# A helical minibinder against anthocyanidin 3-O-glucosyltransferase

The starting design is a 75-residue minibinder with four helices. It sits against a largely helical surface of its target, anthocyanidin 3-O-glucosyltransferase from a flowering plant, with helices 1 and 4 supplying most of the interface.

Target sequence, possibly one domain of the enzyme: MSTQWLDEQSTPDSAIYVSFGTQADVSDSQLDEVAFGLEESGVPFVWVVRSKAWSLPGGMEEKIKDRGLIVSEWVDQRQILSHRAIGGFLIHCGWNSVLESVVAGVPILAWSMIAEQSLNAKLIVDGLGAGLSVKRVQNQGSEILVSRQAISEGVKELMGGQKGRSARERAEALGRVARRAVQKDGSSHDTLSNLIDHLRAY

Starting binder sequence: HTSPEDQVPHEELRAFVRGMAKQLGADPINRIFAAAKEGDADEMKSAVEELHAKNPQYSRDDLLNIIWIMFGAEF

All structures and binding effects described here come from computational prediction rather than experiment.

Binder helix 1 runs from the target's Ala173 and Val177 toward a hydrophobic patch around Trp95. Helix 4 reaches that patch too, and joins helices 2 and 3 in covering the target helix that carries Leu192 and Leu199. Salt bridges link binder Asp6, Glu12 and Asp61 to target Arg180, Arg170 and Arg200, respectively. Each mutant is compared with the baseline, meaning the best design so far.

## The Trp95 patch and the surface around Leu192

The first mutant is Phe16→Tyr/Ala41→Val. On binder helix 1, Phe16 nestles among target Trp95, Val98, Leu123, Ile124 and Leu128, while Ala41 on helix 3 only grazes target Leu195. The pair is predicted to weaken binding and is dropped. No reliable bound structure emerges. Burying a tyrosine hydroxyl among nonpolar groups could be costly, although the valine may also contribute.

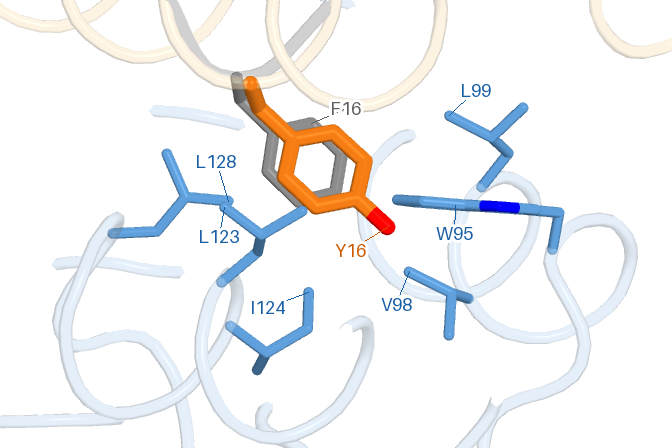
Phe16→Tyr is laid onto the baseline pose beside target Trp95, Val98, Leu123 and Ile124, with the old side chain gray, the new one orange and target residues blue. In every panel, a dashed line is a polar contact in that particular model; the text counts only contacts that most of the models share.

Ile66→Val shortens a helix 4 side chain that rests against target Trp95, Asn96 and Leu99. This mutant is expected to be a much weaker binder, so Ile66 stays. Its placement on the target is uncertain. Valine keeps isoleucine's branching but has one carbon fewer, which suggests that this spot needs to be filled closely.

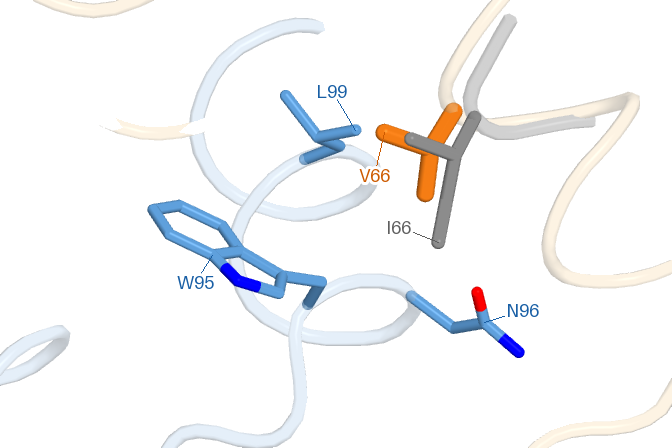
Ile66→Val is overlaid on the baseline pose with target Trp95, Asn96 and Leu99.

On helix 2, Ala36→Ile enlarges a residue whose methyl group meets target Leu192. By the model, the mutant is less likely to bind, and alanine is retained. There is no dependable pose to inspect, but a bulky, branched side chain may crowd a place where the two proteins approach closely.

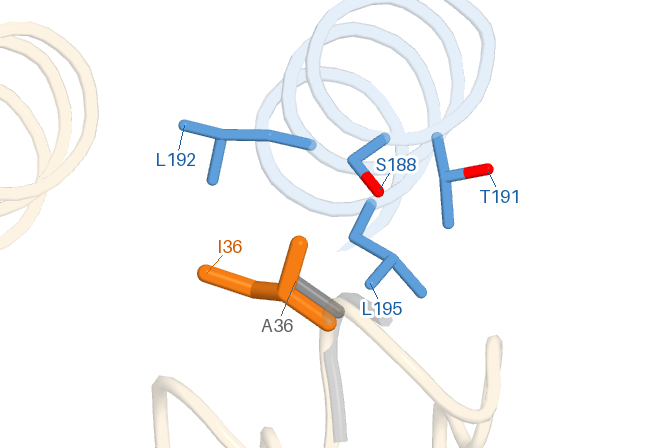
Ala36→Ile is shown with target Ser188, Thr191, Leu192 and Leu195.

Leu24→Phe/Trp68→Tyr alters separate parts of the interface. Leu24 on binder helix 1 touches target Trp95, and Trp68 on helix 4 lies across target His189, Leu192, Ser193 and Ile196. The combination is predicted to be damaging and is set aside. The new contacts cannot be assigned with confidence, and either changed ring could be responsible.

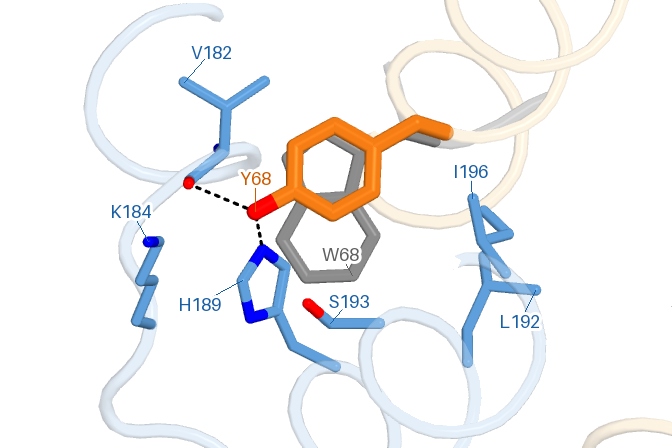
Trp68→Tyr appears among target His189, Leu192, Ser193 and Ile196.

Met20→Leu replaces a flexible helix 1 side chain that contacts target Trp95 and Leu99. The mutant is predicted to bind more weakly, leaving the baseline unchanged. It settles into no clear binding arrangement. Both residues are hydrophobic and similar in size, so the likely issue is shape: leucine's fork may fit poorly where an unbranched chain can adapt.

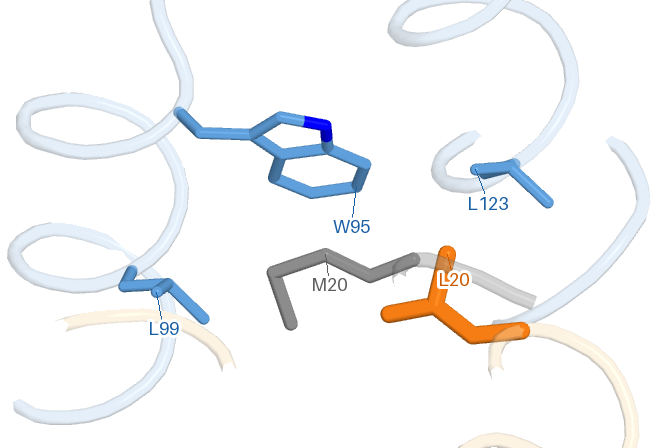
Met20→Leu is drawn beside target Trp95, Leu99 and Leu123.

Met20→Phe/Phe71→Asn puts a ring at the same position and makes binder residue 71 polar. The original Phe71, on helix 4, covers target Ser188, His189 and Leu192. Together the mutations are predicted to weaken binding greatly, and neither is kept. The bound geometry is unresolved. Crowding at position 20 and lost hydrophobic cover at position 71 are both plausible causes.

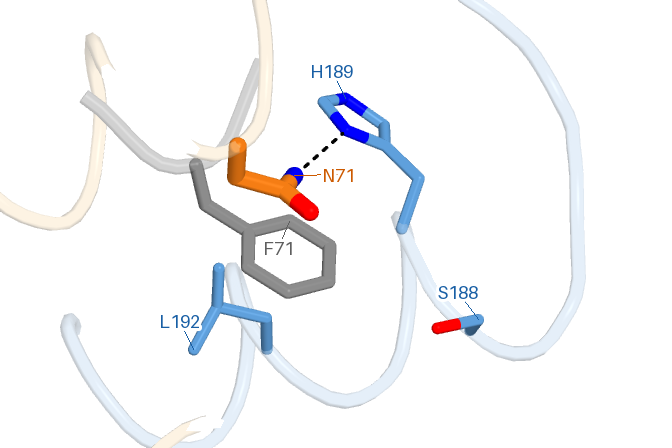
Phe71→Asn is shown facing target Ser188, His189 and Leu192.

Phe71→Val changes that same helix 4 contact alone, this time keeping it nonpolar. The result is expected to be a weaker binder, so Phe71 remains. Again no trustworthy pose is available, but hydrophobic character alone seems insufficient. Valine probably lacks the reach and broad face of the ring.

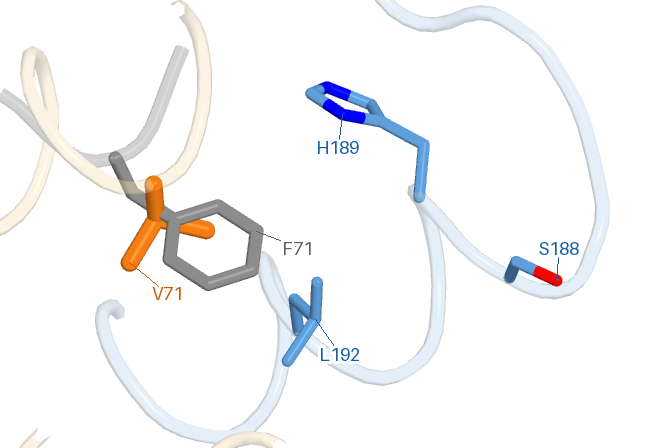
Phe71→Val is shown next to target Ser188, His189 and Leu192.

Gln23→Thr/Tyr58→Met changes binder residues around target Trp95. The binder's Gln23, on helix 1, brushes that tryptophan and target Glu116, Leu119, Asn120 and Leu123. Tyr58, in a binder loop, leans on Trp95 and hydrogen-bonds to its backbone. The pair is predicted to be tolerated, with no clear gain, and is not adopted. Thr23 and Met58 both contact Trp95, while the hydrogen bond disappears and binder Ile66 loses touch with target Asn96. Packing around the tryptophan may offset those losses.

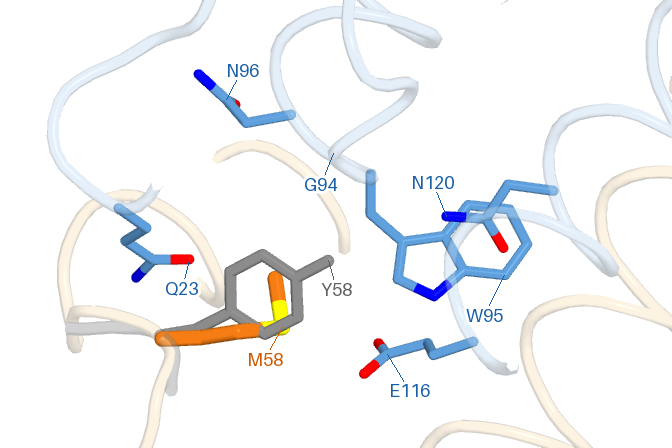
Tyr58→Met is drawn with target Gly94, Trp95, Asn96 and Glu116.

## The Val177 and Leu199 helices

Pro9→Leu lies early in binder helix 1, where proline touches target Ala173. The mutation is predicted to be highly advantageous, and this mutant becomes the baseline. Leu9 keeps the Ala173 contact and extends to target Leu174 and Val177, although binder Gly72 loses its backbone hydrogen bond to target Lys184. Leucine probably helps by burying more of this nonpolar surface. It also supplies the backbone NH that proline lacks, which may steady the helix.

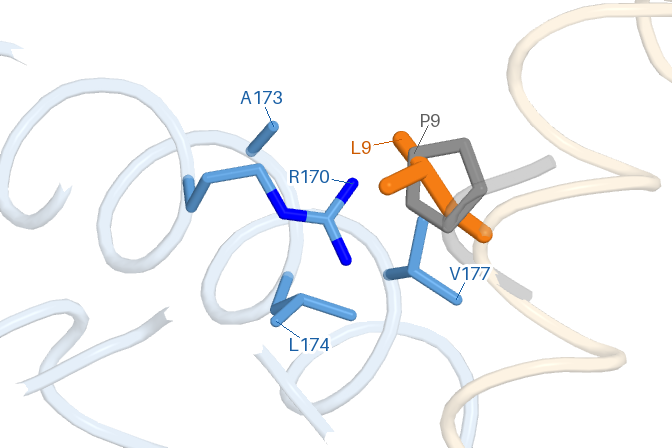
Pro9→Leu is shown against target Arg170, Ala173, Leu174 and Val177.

Arg60→Ser shortens a helix 4 residue that hydrogen-bonds to the backbone of target Leu199. Predicted binding is about the same, and the baseline keeps arginine. Ser60 makes no persistent target contact. Binder Gln57 also stops packing against target Gln23, as does binder Trp68 against target Val182. The arginine's hydrogen bond appears to add little, perhaps because water can replace it.

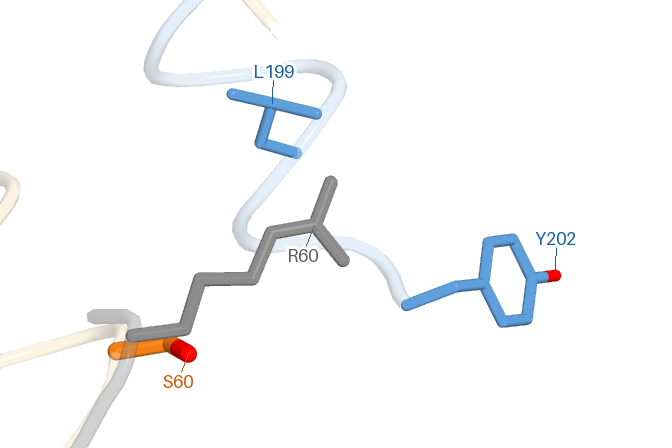
Arg60→Ser appears near target Leu199 and Tyr202.

Leu24→Phe/Leu64→Met revisits the helix 1 contact with target Trp95 and changes a helix 4 leucine lying against target Ile196, Leu199 and Arg200. This mutant is predicted to bind more weakly and is discarded. Phe24 still meets Trp95, but Met64 retains only Ile196. Binder Tyr58 and Arg60 lose their hydrogen bonds to the target backbone, while Trp68 gains one at target Val182. Reduced packing at position 64 may matter. Phe24 has now appeared in two unfavorable pairs, which makes it a suspect without isolating its effect.

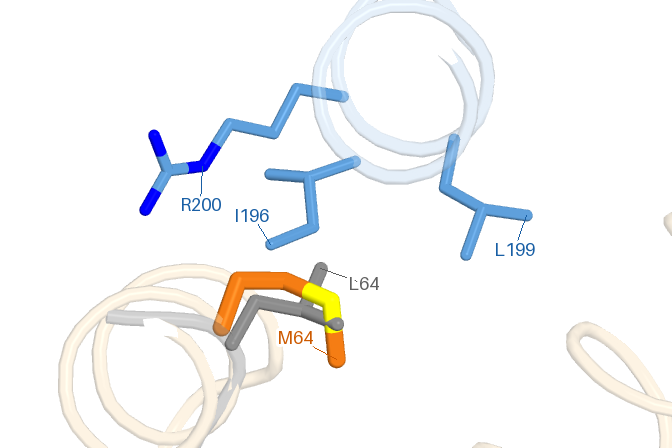
Leu64→Met is drawn alongside target Ile196, Leu199 and Arg200.

Leu13→Glu introduces a charge on helix 1 where leucine sits against target Ala178. By the model, the mutant is far less likely to bind, so Leu13 is preserved. No convincing complex is obtained. The surrounding target surface is nonpolar, and a carboxylate would probably have to shed water there without finding a compensating partner.

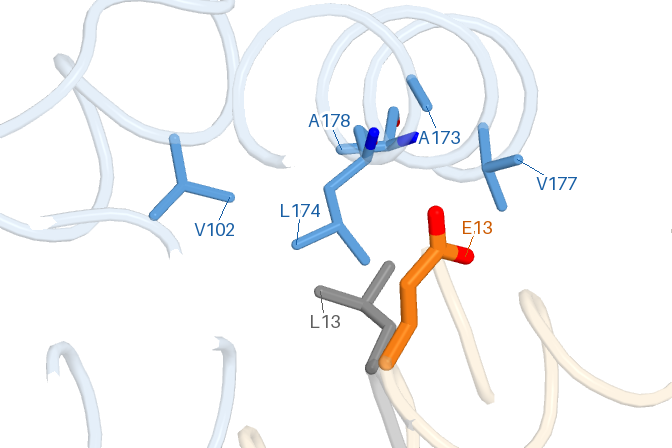
Leu13→Glu is superimposed on the baseline pose among target Val102, Leu174, Val177 and Ala178.

Gly19→Ala/Met44→Phe adds bulk on two binder helices. Gly19 on helix 1 scarcely reaches target Leu123, while Met44 on helix 3 contacts target Leu192, Leu195 and Leu199. The pair is predicted to strengthen binding and joins Leu9 in the baseline. Ala19 now rests on Leu123, and Phe44 adds target Ile196 to methionine's partners. Elsewhere, binder Tyr58 gains a hydrogen bond to target Glu116. Both mutations plausibly improve hydrophobic filling, and alanine favors a helix more than glycine does, but their contributions cannot be separated.

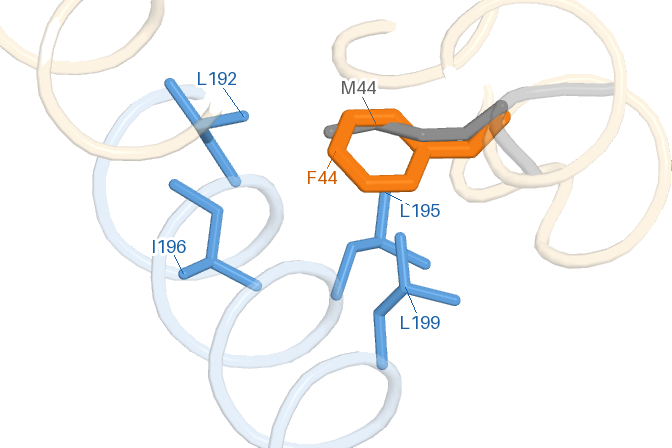
Met44→Phe is shown with target Leu192, Leu195, Ile196 and Leu199.

In His10→Leu/Ala73→Ile, the original helix 1 histidine lies against target Val177, and the helix 4 alanine skims target Ala181. The mutant is predicted to bind more tightly, and both mutations are carried forward. Leu10 and Ile73 have the same partners as their predecessors, so their own contacts do not explain the gain. Nearby, binder Leu13 picks up target Leu174 and Val177, while binder Arg14 comes close to the similarly charged target Lys184. A snugger seating of helix 1 may outweigh that repulsion, though neither mutation can be credited alone.

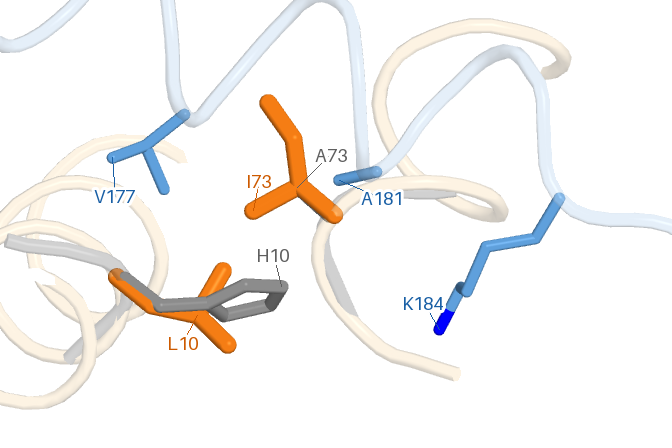
His10→Leu/Ala73→Ile is drawn with target Val177, Ala181 and Lys184.

## Where helix 4 meets Leu99 and Ile196

Met20→Ala/Ile69→Val trims two binder side chains. Met20 touches target Trp95 and Leu99, and Ile69 on helix 4 meets target Leu99, Val103 and Val182. The pair is predicted to be tolerated, leaving binding much as it was, and the baseline stands. Ala20 keeps Trp95 but loses Leu99, Val69 loses Val182, and binder Phe16 gains contact with Leu99, perhaps compensating. Alongside the earlier leucine result, this suggests that shape matters more than bulk at position 20, although the baselines differ.

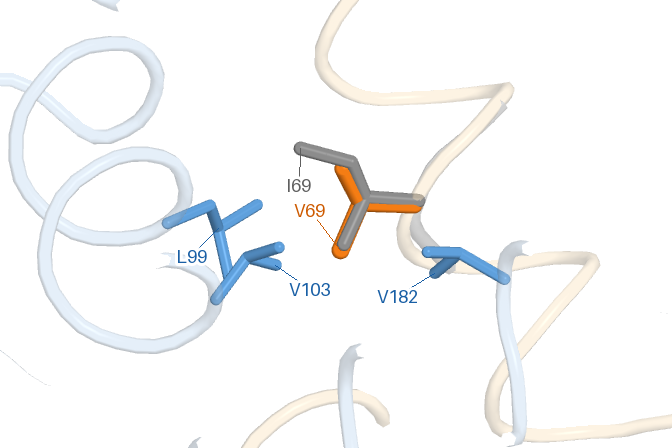
Ile69→Val appears beside target Leu99, Val103 and Val182.

Trp68→Arg places a positive charge on helix 4 where the indole ring spans target His189, Leu192, Ser193 and Ile196. The change is predicted to be roughly neutral and is not taken up. Arg68 still lies against Ile196, hydrogen-bonds to Ser193 and forms a salt bridge with target Asp197, but it also approaches the positive target Arg200. The new polar interactions seem to balance the lost aromatic packing and the added repulsion.

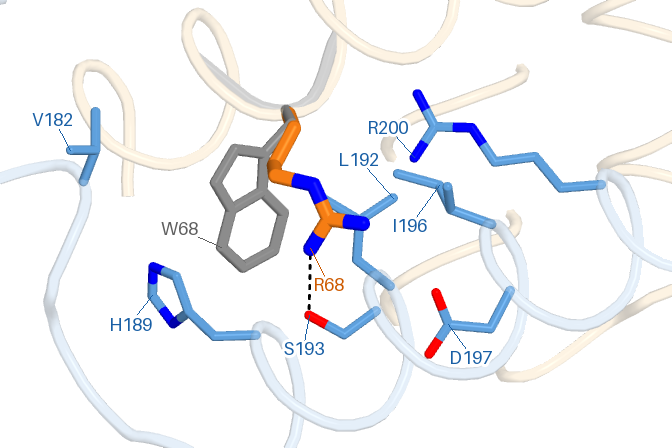
Trp68→Arg is shown among target Ser193, Ile196, Asp197 and Arg200.

## The interface as a whole

The best design carries Pro9→Leu/His10→Leu/Gly19→Ala/Met44→Phe/Ala73→Ile. It is expected to be a much stronger binder than the starting design, and its interface is modelled with confidence.

Final binder sequence: HTSPEDQVLLEELRAFVRAMAKQLGADPINRIFAAAKEGDADEFKSAVEELHAKNPQYSRDDLLNIIWIMFGIEF

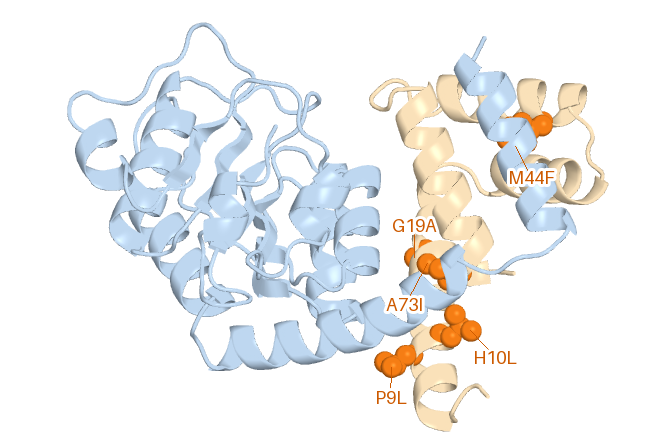
The whole final complex shows the target in pale blue and the binder in pale orange, with side chains that differ from the start as orange spheres.

The predictions favor closely fitted hydrophobic side chains across three parts of this target. Along the target's Ala173 to Ala178 stretch, they favor leucine at binder positions 9 and 13. Around target Trp95, they favor the full length of binder Ile66 and, on less direct evidence, Phe16 and Leu24. Along the target's Ser188 to Leu199 stretch, they favor a small residue at binder position 36 and an aromatic ring at 71. The binder pairs Ala19 with Phe44 and Leu10 with Ile73 each add to predicted binding.

There is more freedom at binder positions 60 and 68, which accept serine and arginine, respectively, and at 23 with 58 and 20 with 69, which tolerate paired changes. The predictions argue most strongly against proline at 9, a negative charge at 13 and a shorter side chain at 66. They also disfavor leucine at 20, branched bulk at 36 and removal of the ring at 71.